Engineer: The surface this nanobody covers combines a hydrophobic patch on helices, an exposed strand edge and several acidic side chains. It belongs to a DUF2442 domain-containing protein from Bacteroidales.

The target sequence is MDDILTIKSASYVGDYSIVAEFSNGETRLLDFSELVTSGRCMLKMLADKEYFRHFTLDPFTIDWNNEIGFEPEYLYAMSKPLPKYYADNVKHDMVAEEVHRG

The starting nanobody is QVQLVESGGGSVQAGGSLRLSCAASGSSISDYTMAWFRQAPGKGREGVAVIFLIPLYSDAVKGRFTISQDNAKNTLYLQMNSLKPEDTAMYYCAALTTNRLRFGSRNPERYDYWGQGTQVTVSS

Co-folded model of the target and the binder:
């Protein structure tokens, strides 16, 4: 039986980027720039960086205000390897426990 | 509301290819999470591929199937290569409305709009 992929931690690192650690041991860059600029009406809320940075986290979701949520399989698929400058300066959990979760 | 009509199904020998199309009307597919589901005899509907900007695939089809969409033609596609007899199923196009956006779902109960289905039969 394959283990279900989960999110161990996530930290806002500026612009539309979050660094997340997954249960498979990998730490990945989640760059939401393409999603935010996609022109999709429901995703336009993410263009506000105060809204974007105040996400909530549980093992199965990065979630904004119970309105927009992404599951780990999607997050991993959109993720990129962590660039060197993030690896040197980033620790998990910077804003992972934001209260806007309903 | 969006209306969905599948086409492109048929019979093919194992190893062959088919391309399914899902023509949409009434709304732009760019506003939805779009998906292909399939249902084989004696089984429930299962997610095959989902797309919202980036595609996700079930393990059974990963590397063989490609989901894509053409927003200008308002059409969703499923390119199916290296077909196997176990791919035999009725294939459905589905669209997820956005009461609460949950991206990456392959759960058929989350999808609001469905096509009629197109049969794919793969013989040995």
């Amino acid at each position: 039986m394959d283990d279900i992929l989960t999110i161990k931690s996530a930290s806002y690192v500026g612009d539309y980027s979050i660094v997340a650690e997954f249960s498979n041991g990998e730490t990945r860059l989640l760059d939401f720039s393409e999603l935010v600029t996609s022109g999709r009406c429901m995703l336009k809320m993410l263009a506000d960086k105060e809204y974007f940075r105040h996400f909530t986290l549980d093992p199965f979701t990065i979630d904004w205000n119970n309105e927009i949520g992404f599951e780990p399989e999607y997050l991993y698929a959109m993720s990129k390897p962590l660039p060197k400058y993030y690896a040197d300066n980033v620790k998990h959990d910077m804003v992972a426990e934001e209260v806007h979760r309903g | 509301q969006v209306q969905l009509v599948e086409s492109g199904g048929g019979s093919v020998q194992a190893g062959g290819s088919l391309r399914l199309s899902c023509a949409a009307s009434g709304s732009s597919i760019s506003d939805y999470t779009m998906a292909w589901f399939r249902q084989a005899p004696g089984k429930g509907r299962e997610g095959v591929a989902v797309i919202f900007l980036i595609p996700l695939y079930s393990d059974a089809v990963k590397g063989r199937f490609t989901i894509s969409q053409d927003n200008a033609k308002n059409t969703l596609y499923l390119q199916m290569n290296s077909l196997k007899p176990e791919d035999t199923a009725m294939y459905y196009c589905a669209a997820l409305t956005t009461n609460r956006l949950r991206f990456g779902s392959r759960n058929p109960e989350r999808y609001d709009y469905w096509g009629q289905g197109t049969q794919v039969t793969v013989s040995s």

How do they meet?

Analyst: Every structure and outcome here comes from computation, with no affinity measured. Numbering runs sequentially along each chain, without an antibody scheme. The binder's CDR2 loop lies against target residues including Leu35, Leu43 and Tyr74. CDR3 pairs with the target's backbone at Glu67, Gly69 and Glu71, and CDR1 reaches the target's Arg40.

Engineer: The first variant puts valine in place of Leu53, leucine in place of Arg100 and tyrosine in place of Leu101. On the target, Leu53 touches Leu35, Ser38 and Arg40, while Arg100 touches Asn66. Leu101 rests against Met42 and Ile68 and pairs with the strand.

Analyst: Together they are predicted to strengthen binding, and all carry forward. Val53 meets the target's Glu34, Leu35 and Ser38, Leu100 has no steady partner, and Tyr101 lies against target Asn66. The binder's Phe52 and Thr98 gain packing, which may outweigh bonds lost along CDR3, but no single swap can take the credit.

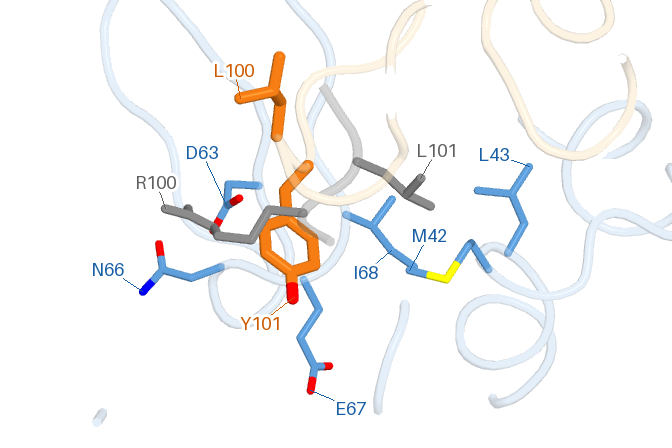
Tyrosine in place of Leu101 and leucine in place of Arg100, with old side chains gray, new ones orange, and target residues including Met42, Asn66 and Ile68 blue. The close-ups each come from a single predicted structure, whose polar contacts are dashed; some don't hold up in repeat predictions, and the text doesn't count them.

Engineer: What about alanine in place of Phe103 with lysine in place of Arg110? In CDR3, Phe103 contacts the target's Ile68 and Phe70 and bonds to its Gly69 backbone. Arg110 forms a salt bridge with target Glu71.

Analyst: That is a predicted loss. Ala103 only grazes the target's Phe70 and Tyr74, and Lys110 hardly reaches Glu71. Losing either the ring's packing or the salt bridge could be responsible.

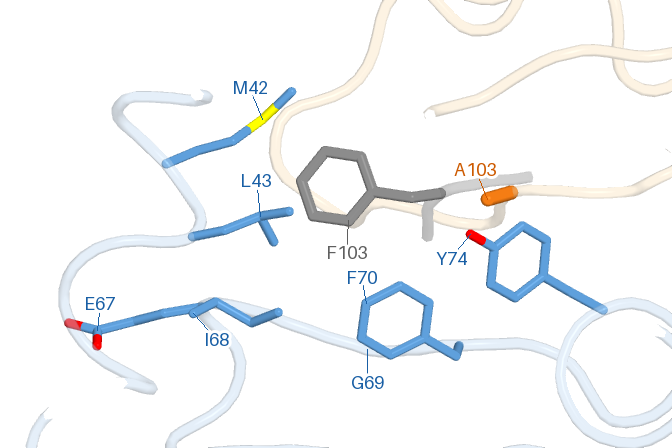
Alanine in place of Phe103, beside target Ile68, Gly69, Phe70 and Tyr74.

Engineer: Next comes histidine in place of Tyr32, with leucine in place of Tyr101. Tyr32, in CDR1, has a backbone hydrogen bond to target Arg40. Tyr101 touches the target's Asn66 and pairs with Gly69.

Analyst: Predicted binding is about the same, so neither is kept. His32 retains the bond. The pose shifts, bringing Leu101 to the target's Phe70, Glu71 and Tyr74, while CDR2 loses packing against Tyr74. The changes may simply cancel.

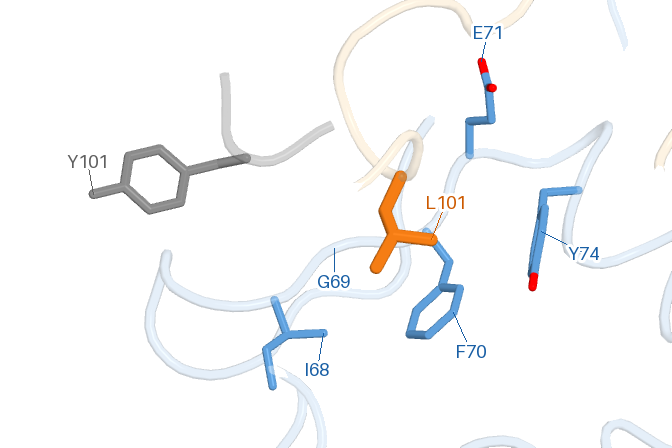
Leucine in place of Tyr101 near target Phe70, Glu71 and Tyr74, with the old binder laid onto the new pose.

Engineer: And glutamine in place of Tyr32, again with leucine in place of Tyr101, starting from those same contacts?

Analyst: There is essentially no predicted change, and the best design so far stands. Gln32 also bonds to target Arg40, while Leu101 just brushes target Gly69. A backbone bond needs no particular side chain, which may explain the tolerance at position 32.

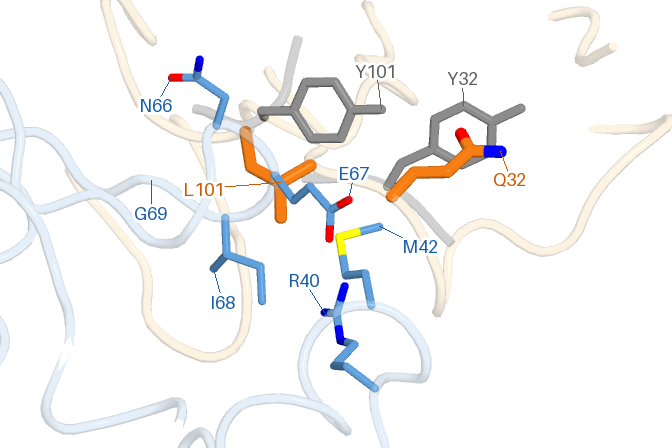
Leucine in place of Tyr101 and glutamine in place of Tyr32, with target Arg40, Asn66 and Gly69.

Engineer: Take aspartate in place of Pro55 and phenylalanine in place of Arg106. Pro55, in CDR2, skims target Ala77. Arg106, in CDR3, lies against target Glu73 and forms a salt bridge with it.

Analyst: The pair is predicted to weaken binding greatly. The nanobody cannot be placed reliably, so there are no new contacts to interpret. Removing proline may loosen CDR2, and phenylalanine cannot supply arginine's charge.

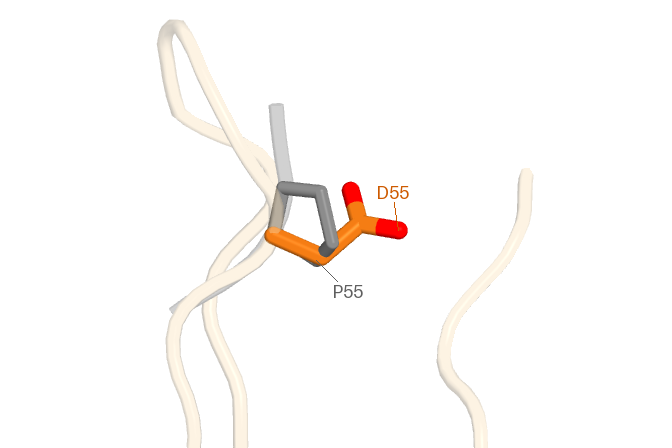
Aspartate in place of Pro55, with the variant laid onto the earlier design's pose.

Engineer: What does phenylalanine in place of Arg106 do alone, at that salt bridge to target Glu73?

Analyst: It is predicted to impair binding, though less than the pair. Phe106 finds no lasting contact and the pose shifts, suggesting that the charge pairing helps position the binder. The aspartate probably added damage of its own in the previous variant.

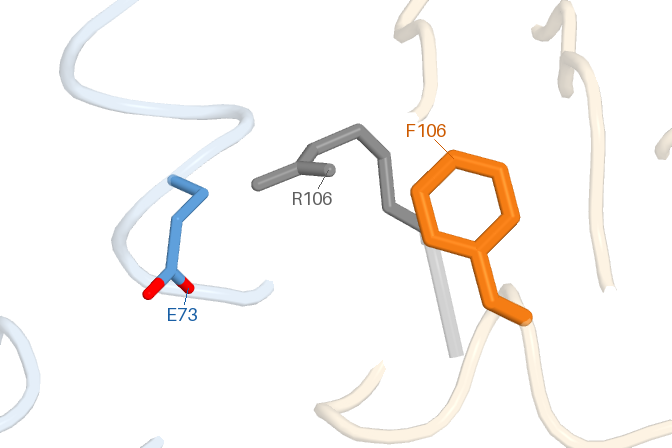
Phenylalanine in place of Arg106, shown with target Glu73.

Engineer: Consider arginine in place of Tyr57 and leucine in place of Arg110. Tyr57, in CDR2, only brushes target Glu73, while Arg110 has its salt bridge to target Glu71.

Analyst: A large predicted loss follows, with no dependable placement of the binder. Leucine cannot make that bridge, but the swap at 57 could also disturb CDR2, and their effects cannot be separated.

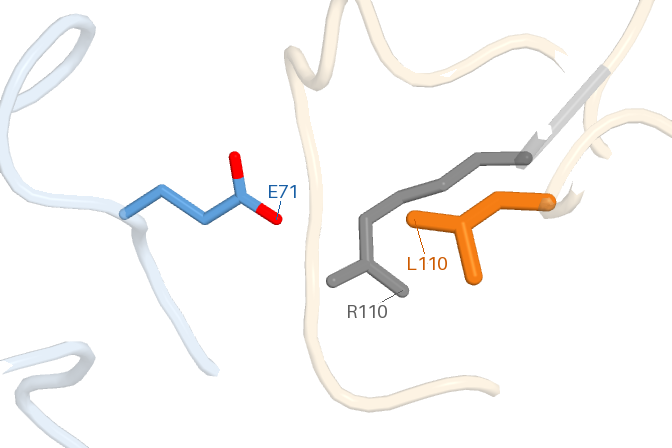
Leucine in place of Arg110, shown with target Glu71.

Engineer: How about lysine in place of Val53, which sits against the target's Glu34, Leu35 and Ser38?

Analyst: Binding is predicted to weaken sharply, and the pose becomes uncertain. Despite the nearby glutamate, this spot seems to suit a nonpolar side chain such as valine or leucine. A long, charged one may be costly to bury against target Leu35.

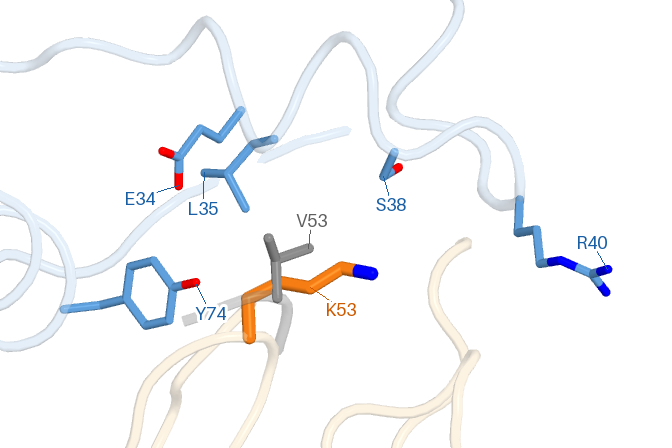
Lysine in place of Val53, among target Glu34, Leu35, Ser38 and Arg40.

Engineer: Another variant has tryptophan in place of Phe103, leucine in place of Gly104 and tyrosine in place of Arg110. Phe103 lies along the target from Ile68 to Phe70, Gly104 grazes its Tyr74, and Arg110 pairs with its Glu71.

Analyst: These are predicted to impair binding, and no trustworthy pose emerges. Larger side chains might crowd the strand edge, and tyrosine lacks the charge for a salt bridge, but both explanations are conjecture.

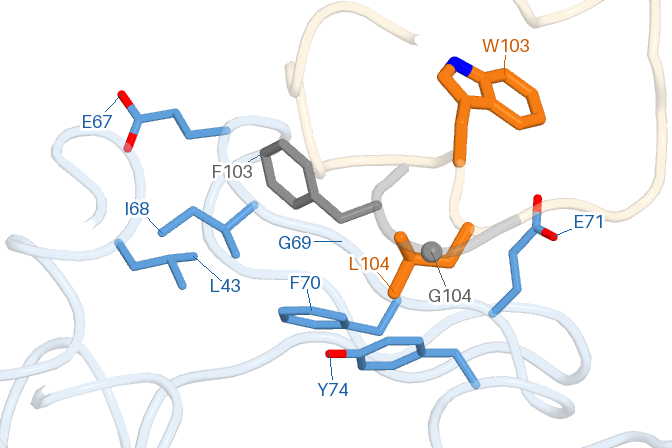
Tryptophan in place of Phe103 and leucine in place of Gly104, laid onto the earlier design's pose near target Ile68, Phe70 and Tyr74.

Engineer: Now glutamine in place of Thr33, with leucine in place of Tyr101. Thr33, in CDR1, has no consistent target contact. Tyr101 still meets the target's Asn66 and Gly69.

Analyst: This is a predicted gain, and both join the best design so far. Leu101 touches target Met42 and pairs with the backbone of Glu67 and Gly69, while the binder's Phe103 regains its backbone bond to target Glu71. Fuller strand pairing may be the reason. Gln33 has no steady partner, yet the same leucine brought no gain alongside swaps at 32, so the glutamine may help indirectly.

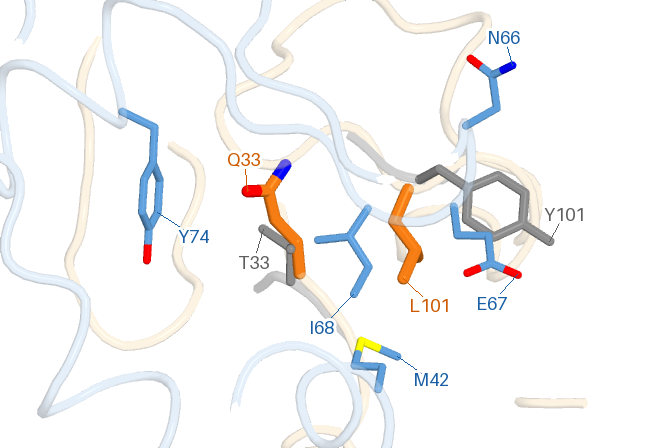
Leucine in place of Tyr101 and glutamine in place of Thr33, with target Met42, Asn66 and Glu67.

Engineer: What happens with asparagine in place of Leu100 and lysine in place of Gly104? Leu100 now rests on target Asn66, and Gly104 lightly touches the target's Glu71 and Tyr74.

Analyst: The predicted loss is large. Asn100 lies against target Glu67, and Lys104 scarcely reaches the target's Glu71 and Glu73. The binder's Phe103 loses its backbone bond to target Gly69. Replacing the flexible glycine may distort the loop, although asparagine could contribute too.

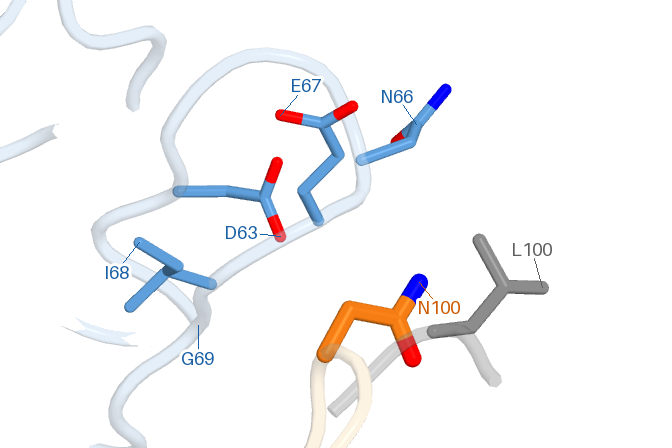
Asparagine in place of Leu100, near target Asn66, Glu67 and Gly69.

Engineer: And arginine in place of Leu100 alone, at that same contact with target Asn66?

Analyst: It is predicted to improve binding and is carried forward, restoring the starting residue. Arg100 hydrogen-bonds to Asn66, and the binder's Arg102 gains packing against target Glu71. A long hydrogen-bond donor plausibly suits this polar spot better than leucine does.

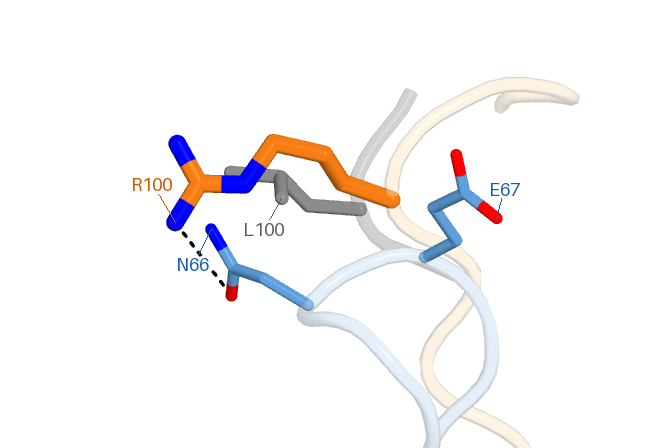
Arginine in place of Leu100, beside target Asn66 and Glu67.

Engineer: Next is valine in place of Phe103 with tyrosine in place of Gly104. Phe103 now nestles against the target's Met42, Leu43 and Phe70, with backbone bonds to Gly69 and Glu71. Gly104 still skims the target's Glu71 and Tyr74.

Analyst: That combination is predicted to impair binding severely. Val103 keeps the Gly69 bond and touches Phe70 and Tyr74, but loses Met42, Leu43 and the Glu71 bond. Tyr104 hardly engages, and the binder's Phe52 loses hold of target Tyr74. Valine may be too short to fill the space, though its effect is not isolated.

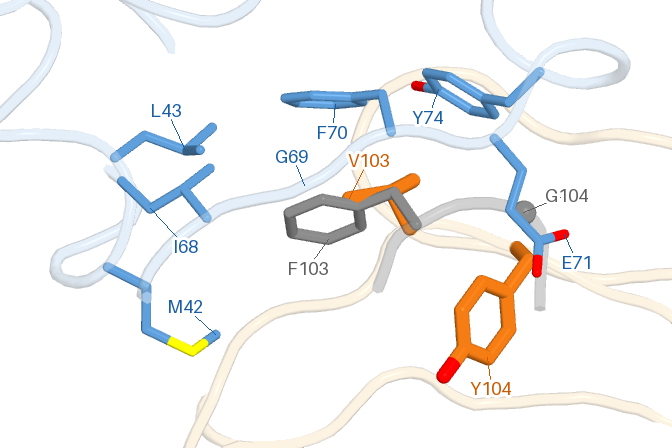
Valine in place of Phe103 and tyrosine in place of Gly104, with target Met42, Leu43, Phe70 and Tyr74.

Engineer: What about valine in place of Ile54? That CDR2 isoleucine lies on the target helix bearing Tyr74, Ala77 and Met78.

Analyst: It brings a large predicted loss. Of those partners, Val54 retains only Met78. Valine is just one carbon smaller, but that extra reach appears necessary to span this face of the helix.

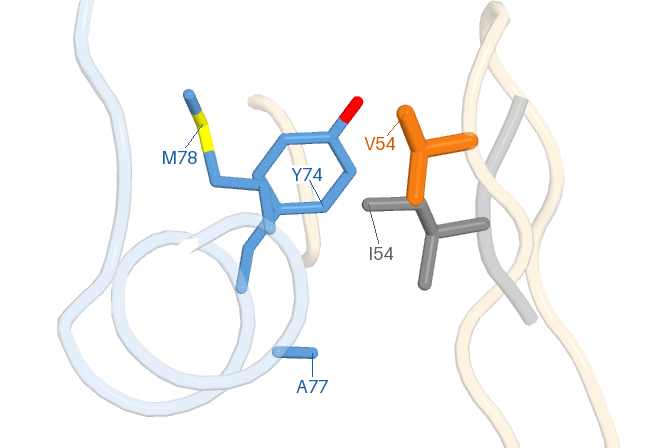
Valine in place of Ile54, facing target Tyr74, Ala77 and Met78.

Engineer: Take alanine in place of Ser30, lysine in place of Leu101 and tyrosine in place of Arg106. Ser30 has a backbone bond to target Arg40, Leu101 touches the target's Met42 and Ile68 while pairing with the strand, and Arg106 bridges to target Glu73.

Analyst: Together they are predicted to weaken binding substantially. Ala30 and Lys101 preserve the backbone bonds, but Lys101 loses Ile68 and Tyr106 has no stable partner. The missing salt bridge is a likely contributor, perhaps along with lysine's charge beside target Met42.

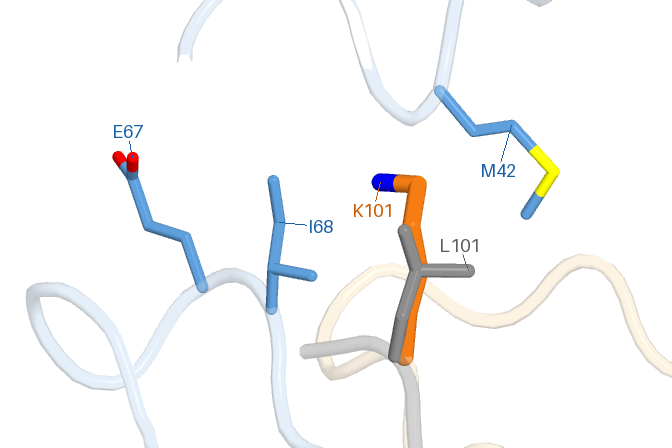
Lysine in place of Leu101, next to target Met42, Glu67 and Ile68.

Engineer: How does glycine in place of Phe52 fare? This CDR2 residue contacts the target's Leu35, Arg40, Leu43 and Tyr74, and has a backbone hydrogen bond to Tyr74.

Analyst: The predicted loss is steep, and the binder's position is unresolved. Glycine probably leaves the hydrophobic patch unfilled and may also make the loop too mobile.

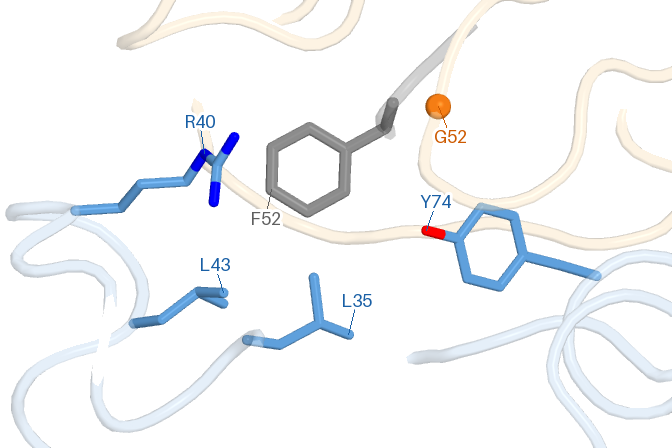
Glycine in place of Phe52, laid onto the earlier design's pose with target Leu35, Arg40, Leu43 and Tyr74.

Engineer: And phenylalanine in place of Arg106 in the best design so far, where the arginine still bridges to target Glu73?

Analyst: Here it is predicted to weaken binding greatly. Phe106 again makes no sustained contact. Little else changes, which supports the salt bridge as the important feature.

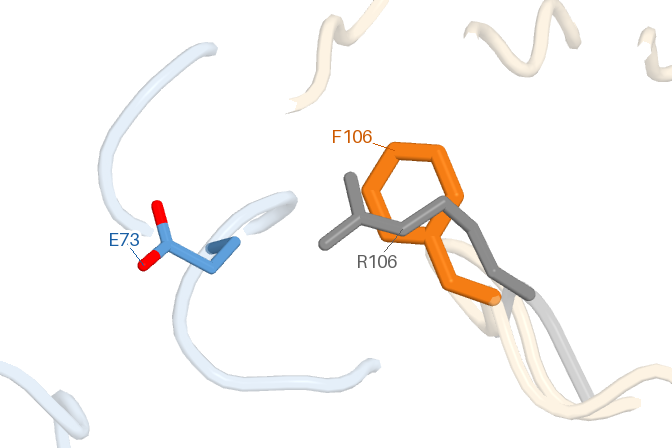
Target Glu73, shown with phenylalanine in place of the binder's Arg106.

Engineer: Which design comes out best overall?

Analyst: The one that restores Arg100, with the sequence QVQLVESGGGSVQAGGSLRLSCAASGSSISDYQMAWFRQAPGKGREGVAVIFVIPLYSDAVKGRFTISQDNAKNTLYLQMNSLKPEDTAMYYCAALTTNRLRFGSRNPERYDYWGQGTQVTVSS

It shows a large predicted gain over the start. Because positions 100 and 101 return to their original residues, it differs only by glutamine in place of Thr33 and valine in place of Leu53. Neither swap appears alone, and the contacts do not fully explain the gain.

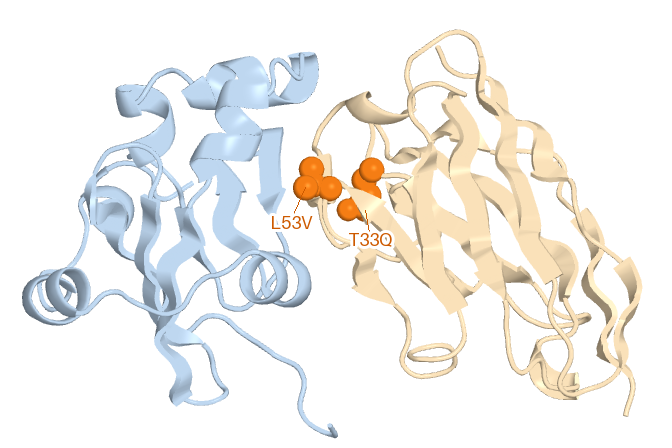
The whole final complex, with the target pale blue, the binder pale orange and side chains that differ from the start as orange spheres.

Engineer: So what does this target want from a binder?

Analyst: The predictions favor a hydrophobic CDR2: an aromatic Phe52 against the target's Leu35, Leu43 and Tyr74, a compact Val53 beside Leu35, and Ile54 and Leu56 along the helix bearing Tyr74.

In CDR3, they favor backbone pairing with the target's Glu67, Gly69 and Glu71, carried by nonpolar Leu101 and Phe103, whose side chains meet target Met42. Around these they favor arginines, with Arg100 hydrogen-bonding to target Asn66, and Arg102 and Arg106 forming salt bridges to target Glu71 and Glu73 respectively.

They disfavor shrinking binder positions 52 or 54, putting lysine at 53, or trading the charge at 106 for an aromatic ring. Keeping Gln33, Phe103, Gly104 and Arg110 also looks prudent, though that evidence comes only from combined swaps.